User: The target is a bacterial aldehyde-activating protein: METNLEGGCLCGAVRYSVSGPALHTGSCHCRTCRRASSAPELPFAQFATSAFAITRGYPARYRSSPEVVRTFCRTCGSPLTYQHNGKPDRLDIMTCSLDDPDRLPPAYRVWTSHKLSWAVIGDELPAYATTRPAV

The starting binder is a nanobody: QVQLQESGGGLVQAGGSLRLSCAASGSIFSLKVMGWYRQAPGKQRELVAVIDGGRTYYADSVKGRFTISRDNAKNTVYLQMDSLRPEDTAVYYCNAAPSVVSVYQYWGQGTQVTVSS

This is the structural model for those sequences.
């Protein structure tokens, strides 16, 4: 799916665009994603890194491990992106930071073994206890 | 690998100007993002200015006084600092990366800027 989408943080200080297709869409239940978002799961959409551009402001960066950088708004705290150095040509956008997040619904769930017991899944999406198997 | 070399720091009176330079050398094919951070004693390192492609961003504390520019042929970024204040006293660090979201980032050794009243 070829898209040119826009998004940003809660306060509007940071804006971005993504062009080209979403490569993957999913939702993560792992402990780290729950802490990063303060939510029971974190929906994401993956794009080529080259498809992403900041269009207003400039985000803060947090190196959450030697391999991972997360970006967020320095003013309001909204999380925006995630990148792992094992896939430097890929970038995860926090789906709910998009202006129209319904355009990129999750197609699968990962780390459901860490799902909170009170977080009820109401769909039949493929669900993986940890990561999604390579095909 | 990639080395960043800052220059142009020094001692200047309040109201004066300095121009910092940072040259990138080594085996980087593209440094889309270059910028400047600063750290005063006892404080956290803070973003001062960044140039990303052709787009610039400035911290509120320096808007209108500092100007970032870049010579892509030389892989060199500049920070023109005008109307300097004692609060601008810090070590200024050059930073470069393939993109704002990249895990890969490069830092210079820093250059001292001291603004006397």
């Amino acid at each position: 799916m070829e898209t040119n989408l826009e998004g940003g943080c809660l306060c509007g200080a940071v804006r971005y665009s993504v062009s080209g297709p979403a490569l993957h869409t999913g939702s993560c239940h792992c402990r780290t994603c729950r802490r990063a978002s303060s939510a029971p799961e974190l929906p994401f959409a993956q794009f080529a890194t080259s498809a992403f551009a900041i269009t207003r402001g400039y985000p803060a960066r947090y190196r959450s491990s030697p391999e991972v950088v997360r970006t967020f708004c320095r003013t309001c705290g909204s999380p925006l992106t995630y990148q792992h150095n094992g896939k430097p040509d890929r970038l995860d956008i926090m789906t709910c930071s998009l202006d129209d997040p319904d355009r990129l619904p999750p197609a699968y769930r990962v780390w459901t073994s860490h799902k909170l017991s009170w977080a009820v899944i109401g769909d039949e999406l493929p669900a993986y206890a940890t990561t999604r198997p390579a095909v | 690998q990639v080395q960043l070399q800052e220059s142009g720091g020094g001692l200047v009176q309040a109201g004066g100007s300095l121009r910092l330079s940072c040259a990138a050398s080594g085996s980087i094919f593209s440094l889309k993002v270059m910028g400047w951070y600063r750290q005063a004693p006892g404080k956290q390192r803070e973003l001062v200015a960044v140039i990303d492609g052709g787009r610039t961003y400035y911290a509120d504390s320096v808007k209108g006084r500092f100007t970032i520019s870049r010579d892509n042929a030389k892989n060199t970024v500049y920070l023109q600092m005008d109307s300097l204040r004692p609060e601008d006293t810090a070590v200024y660090y050059c930073n470069a990366a393939p993109s704002v979201v990249s895990v890969y980032q490069y830092w210079g050794q820093g250059t001292q800027v001291t603004v006397s009243s």

Where do they meet?

Expert: The binder's CDR3 loop lies along target strands carrying R61, R63 and Q83, hydrogen bonding through its backbone. Its CDR2 loop and framework residue L47 gather around Y58 in a target loop. Numbering is sequential along each chain, not an antibody scheme. All structures and binding changes here are computed predictions, not measurements.

Each variant is compared with the parent sequence, the best design so far, and replacements carry forward only when the variant ranks better.

User: Binder V50, in CDR2, rests against target Y58. What does V50D do?

Expert: It ranks far worse, and the binder cannot be placed reliably. Burying a carboxylate against an aromatic ring probably strips it of water without supplying a partner.

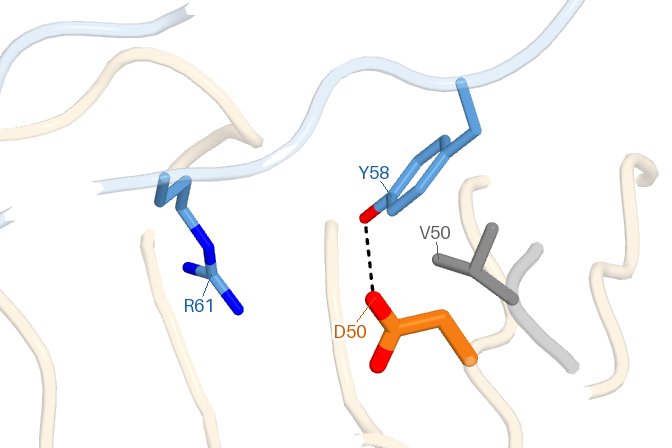
V50D near target Y58 and R61, with the old side chain gray, the new one orange and target residues blue. In every panel, a dashed line is a polar contact in that particular model; only those that persist from model to model count as bonds in the text.

User: In CDR3, V103 touches target E67, V68, V69, Q83, H84 and N85, and its backbone hydrogen bonds to R63 and Q83. What about V103A?

Expert: The ranking is essentially unchanged. Alanine loses target E67 and V68 but keeps both backbone bonds, while some contacts shift elsewhere. The full bulk of valine appears dispensable.

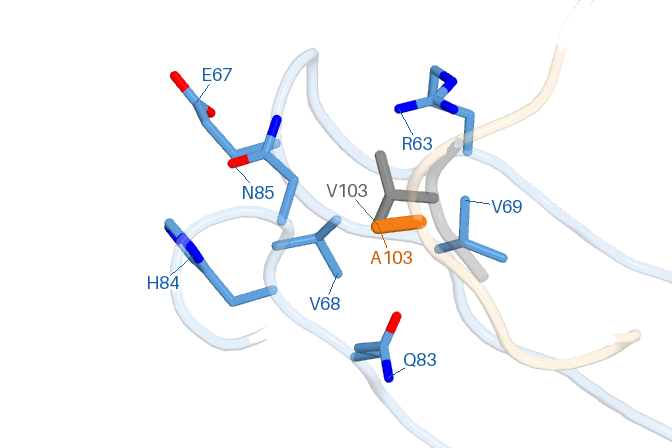
V103A among target R63, V69, Q83 and N85.

User: Binder Y57 lies on target G57 and Y58, while binder V101 meets target F52, T81 and L91. How do Y57W and V101A fare together?

Expert: This variant ranks better and becomes the parent sequence. Tryptophan keeps the tyrosine's contacts and reaches target R74, while alanine retains only target L91. Binder D52 also gains packing and a hydrogen bond with target Y58. The broader ring may cover the loop better, but neither replacement can be credited alone.

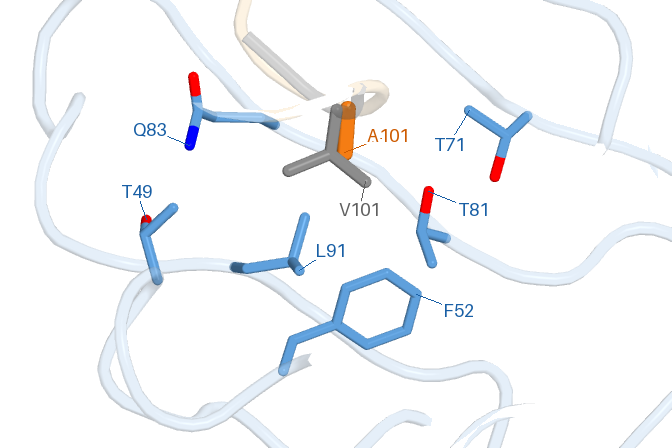
V101A beside target F52, T81 and L91.

User: What if V103, with its backbone bonds to target R63 and Q83, undergoes V103P?

Expert: That ranks worse. The bond to target Q83 disappears, as expected for a residue with no backbone NH, along with the V68 contact. Binder Y104 also leaves target P88. Any of these losses could contribute in this parent sequence.

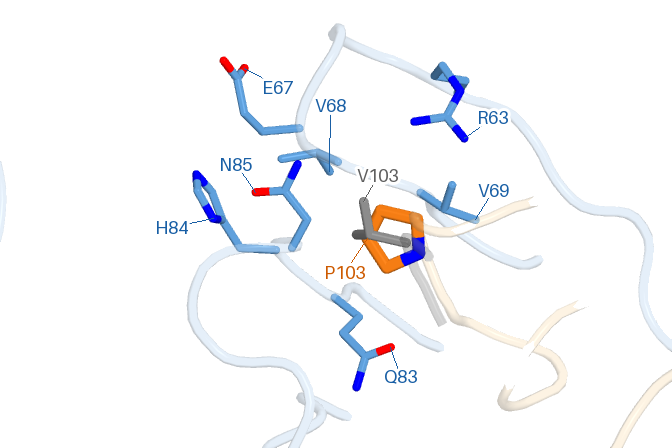
V103P with target R63, V68 and Q83.

User: Back at V50, against target Y58, how does V50K do?

Expert: It ranks worse. Lysine still touches target Y58, but the binder loses contacts with target R74 and H84, and its Q105 no longer hydrogen bonds to target R61. With either charge faring poorly, this position seems to prefer a compact nonpolar group.

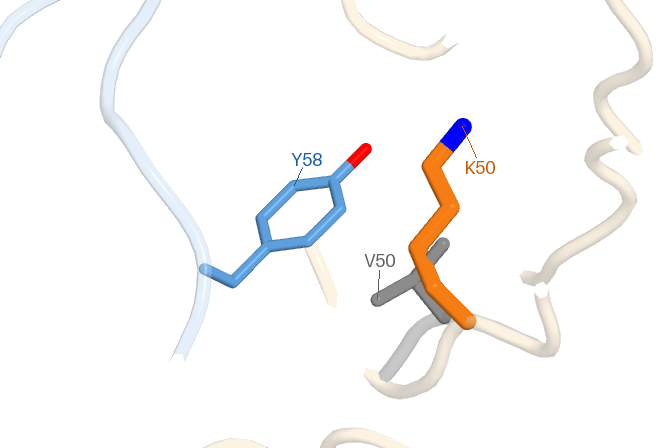
V50K next to target Y58.

User: Binder S102 makes a backbone hydrogen bond to target R61. And S102D?

Expert: The variant ranks worse. Aspartate only grazes target R61, Q83 and P88, and the backbone bond is gone, as is the bond from binder D52 to target Y58. A nearby arginine apparently cannot compensate for disturbing the way this loop sits.

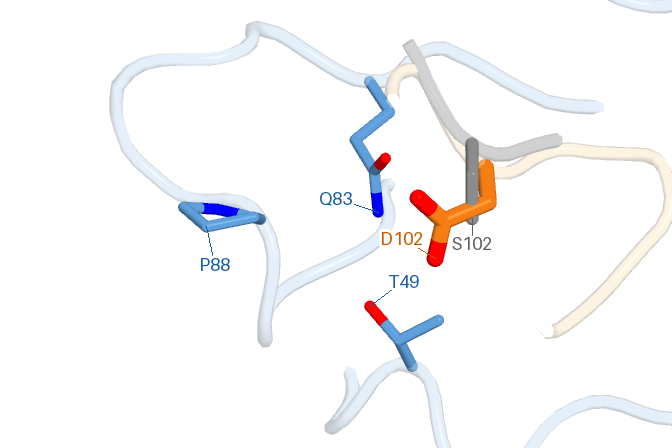
S102D near target T49, Q83 and P88.

User: Binder Q105 touches target R61 and hydrogen bonds to it. What happens with Q105E?

Expert: It ranks better and is carried forward. Glutamate forms salt bridges with target R61 and R63. It has nearly the shape of glutamine, so it likely adds a complementary charge where the side chain already fits.

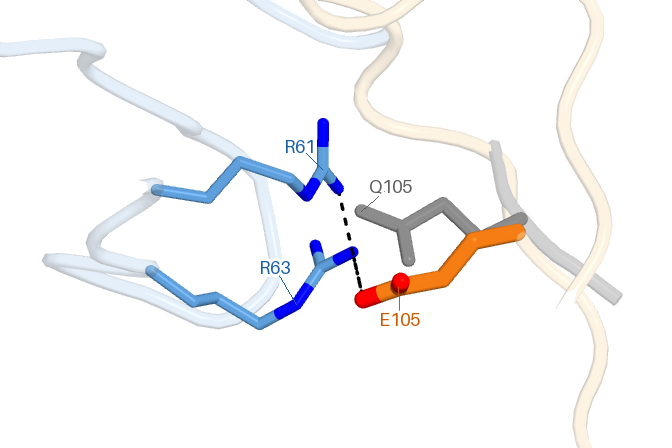
Q105E with target R61 and R63.

User: Binder A101 contacts target L91. What does A101E give?

Expert: A far worse ranking, with no dependable arrangement of the complex. The target patch around F52 and L91 is largely hydrophobic and probably cannot accommodate a longer, charged side chain.

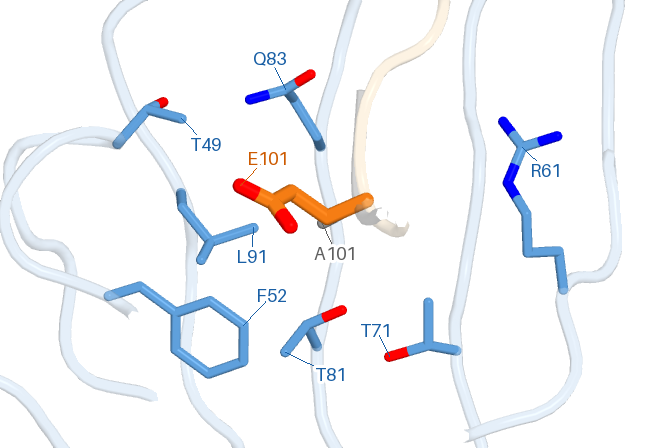
A101E amid target F52, T71, T81 and L91.

User: V103 still bonds through its backbone to target R63 and Q83. How does V103P fare now that the parent sequence carries E105?

Expert: This time it ranks about the same, so valine stays. Proline again gives up the bond to target Q83 and the V68 contact, so neither seems essential. The E105 salt bridges might make the loop more tolerant, though the contacts do not settle this.

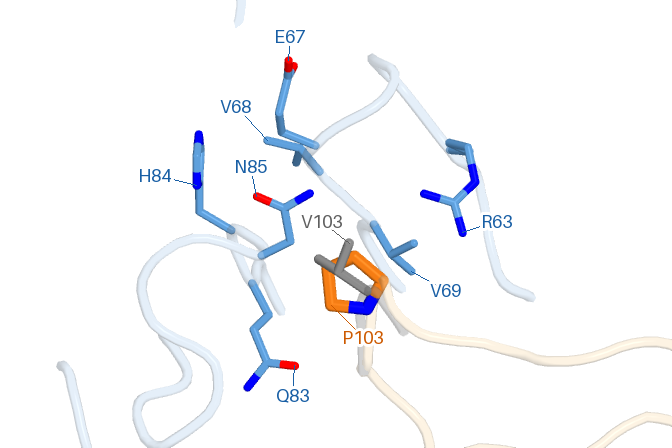
V103P beside target R63, V69 and Q83.

User: Binder W57 covers target G57, Y58 and R74. What about W57D?

Expert: It ranks worse, although aspartate still touches target G57 and Y58 and forms a salt bridge with R74. Binder D52 loses its hydrogen bond to target Y58. The ion pair is probably a poor trade for the broad ring.

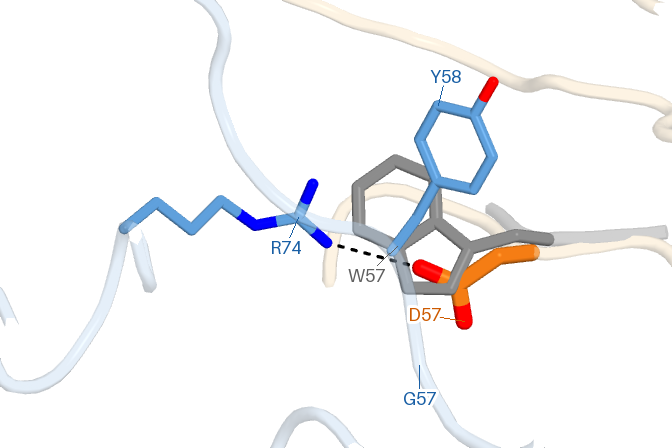
W57D against target G57, Y58 and R74.

User: Binder Y104 now lies against target N85 and P88 and hydrogen bonds to the N85 backbone. What does Y104F change?

Expert: The ranking hardly moves, and tyrosine stays. Phenylalanine keeps both packing contacts without the hydrogen bond, suggesting that the hydroxyl adds little.

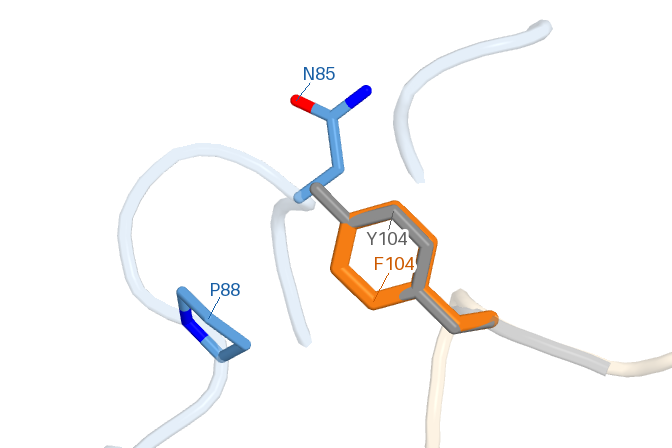
Y104F alongside target N85 and P88.

User: Binder S99 only brushes target T49 and R61. How about S99N?

Expert: This one ranks better and joins the parent sequence. Asparagine settles against target T49 and hydrogen bonds to the backbone of T49 and F52. Its amide seems to span a gap that serine is too short to cross.

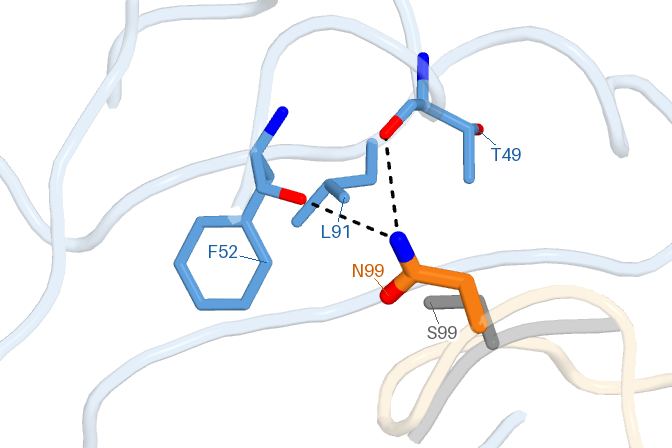
S99N near target T49, F52 and L91.

User: Returning to W57, on target G57, Y58 and R74, what comes of W57L?

Expert: Leucine ranks worse. It keeps target G57 and Y58 but misses R74, and binder D52 again loses its bond to target Y58. Taken with W57D, this suggests that a large, flat ring offers more here than charge or hydrophobicity alone.

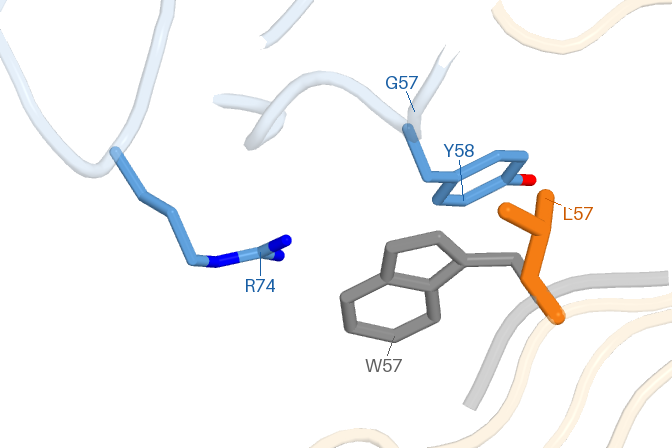
W57L with target G57, Y58 and R74.

User: V103 sits between target residues E67 to V69 and Q83 to N85. What does V103N do there?

Expert: It ranks worse. Asparagine keeps the backbone bonds and adds hydrogen bonds to target R63 and the backbone of E67 and Q83, but its packing shrinks to Q83 and N85. The bond from binder D52 to target Y58 also goes. The new bonds may not repay the cost of taking an amide out of water.

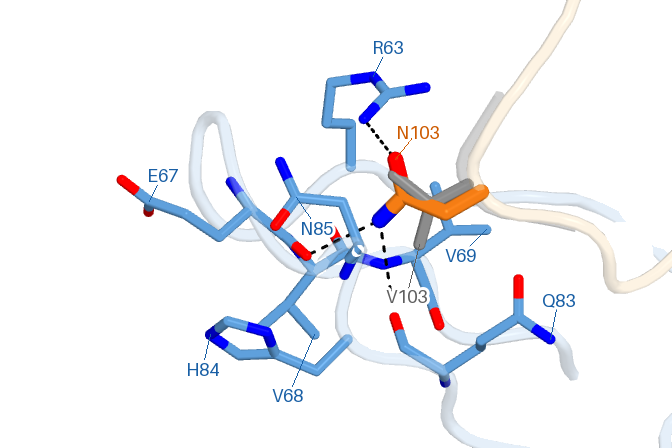
V103N among target R63, E67, Q83 and N85.

User: Y104 still has its ring on target N85 and P88, and its bond to the N85 backbone. And Y104Q?

Expert: Glutamine ranks better, giving a new parent sequence. Yet it only skims target N85, so the contacts do not explain the gain.

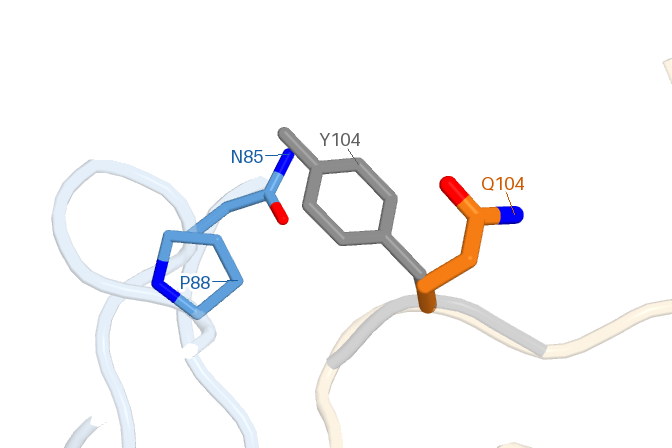
Y104Q beside target N85 and P88.

User: Binder D52 touches target Y58 and hydrogen bonds to it. How does D52T compare?

Expert: It ranks worse, and threonine makes no lasting contact with the target. Aspartate's carboxylate probably has the reach and geometry to accept a bond from the tyrosine, which the branched threonine lacks.

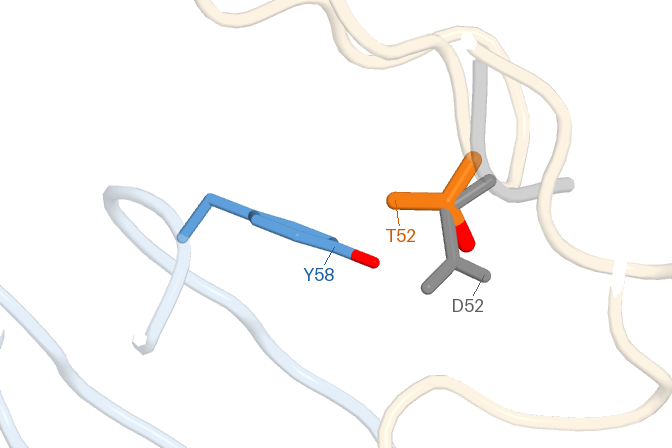
D52T near target Y58.

User: Binder A101 now meets target T81 and L91, and binder Q104 just grazes target N85. What about A101T with Q104I?

Expert: Together they rank worse. Threonine adds contact with target F52, and isoleucine remains at the fringe of target N85. Binder N99, however, loses its packing on target T49 and its bonds to the T49 and F52 backbone. Extra bulk at 101 may displace N99, but the two replacements cannot be separated.

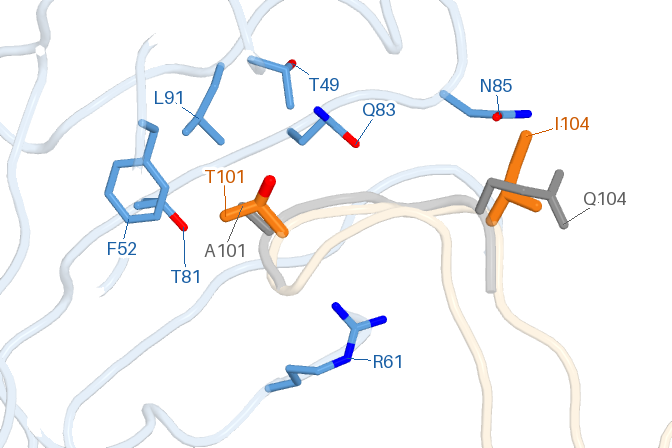
A101T and Q104I with target T49, F52, T81, N85 and L91.

User: Binder V100 nestles against target F52, I54, Y58 and P59, with a backbone hydrogen bond to R61. What does V100K do?

Expert: It ranks far worse, and the prediction yields no trustworthy bound structure. Lysine would presumably force a long, charged chain into a hydrophobic hollow, close to the positive target R61.

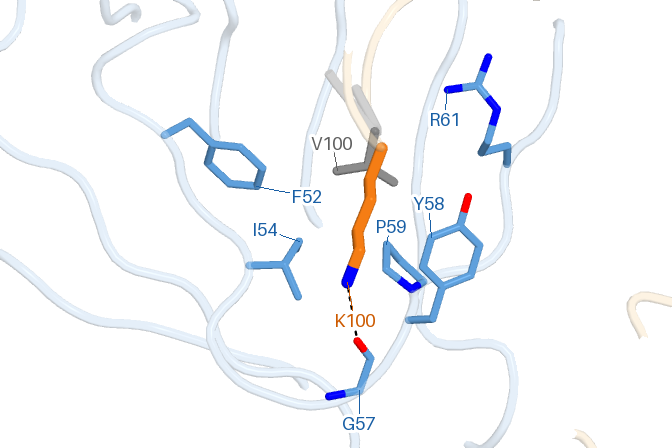
V100K amid target F52, I54, Y58, P59 and R61.

User: Which design is best overall?

Expert: The one carrying Y57W, S99N, V101A, Y104Q and Q105E: QVQLQESGGGLVQAGGSLRLSCAASGSIFSLKVMGWYRQAPGKQRELVAVIDGGRTWYADSVKGRFTISRDNAKNTVYLQMDSLRPEDTAVYYCNAAPNVASVQEYWGQGTQVTVSS

It ranks far better than the starting nanobody, and its interface is predicted with confidence.

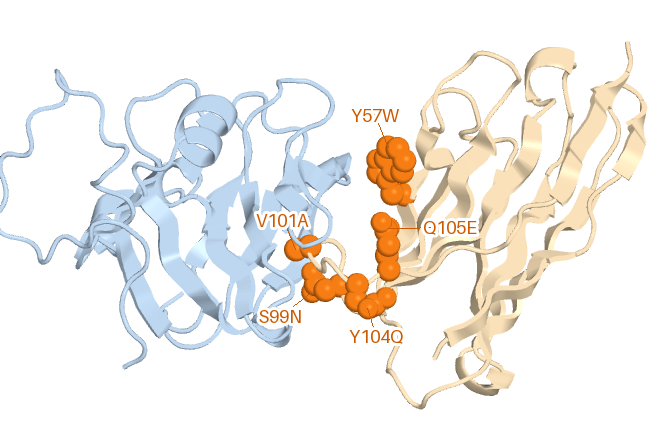
The whole final complex, with the target pale blue, the binder pale orange and side chains that differ from the start as orange spheres.

User: What does this target want from a binder?

Expert: Around target Y58, the predictions favor a compact nonpolar binder residue such as V50, a hydrogen bond acceptor such as D52 and a broad aromatic ring such as W57.

In the binder's CDR3, they favor N99 reaching the target backbone, with V100 and a small A101 on the hydrophobic patch. The backbone of V100, S102 and V103 holds the loop against target R61, R63 and Q83, while binder E105 pairs with both arginines. Position 103 suits valine or alanine, and tolerates proline in only one of the two backgrounds. Position 104 needs no ring and prefers glutamine, for unclear reasons.

The predictions disfavor charge at binder position 50, lysine at 100, acids at 101 and 102, and small side chains at 57. Added polar contacts appear to help where the existing fit survives, as with S99N and Q105E, but not where they cost nonpolar packing, as with W57D and V103N.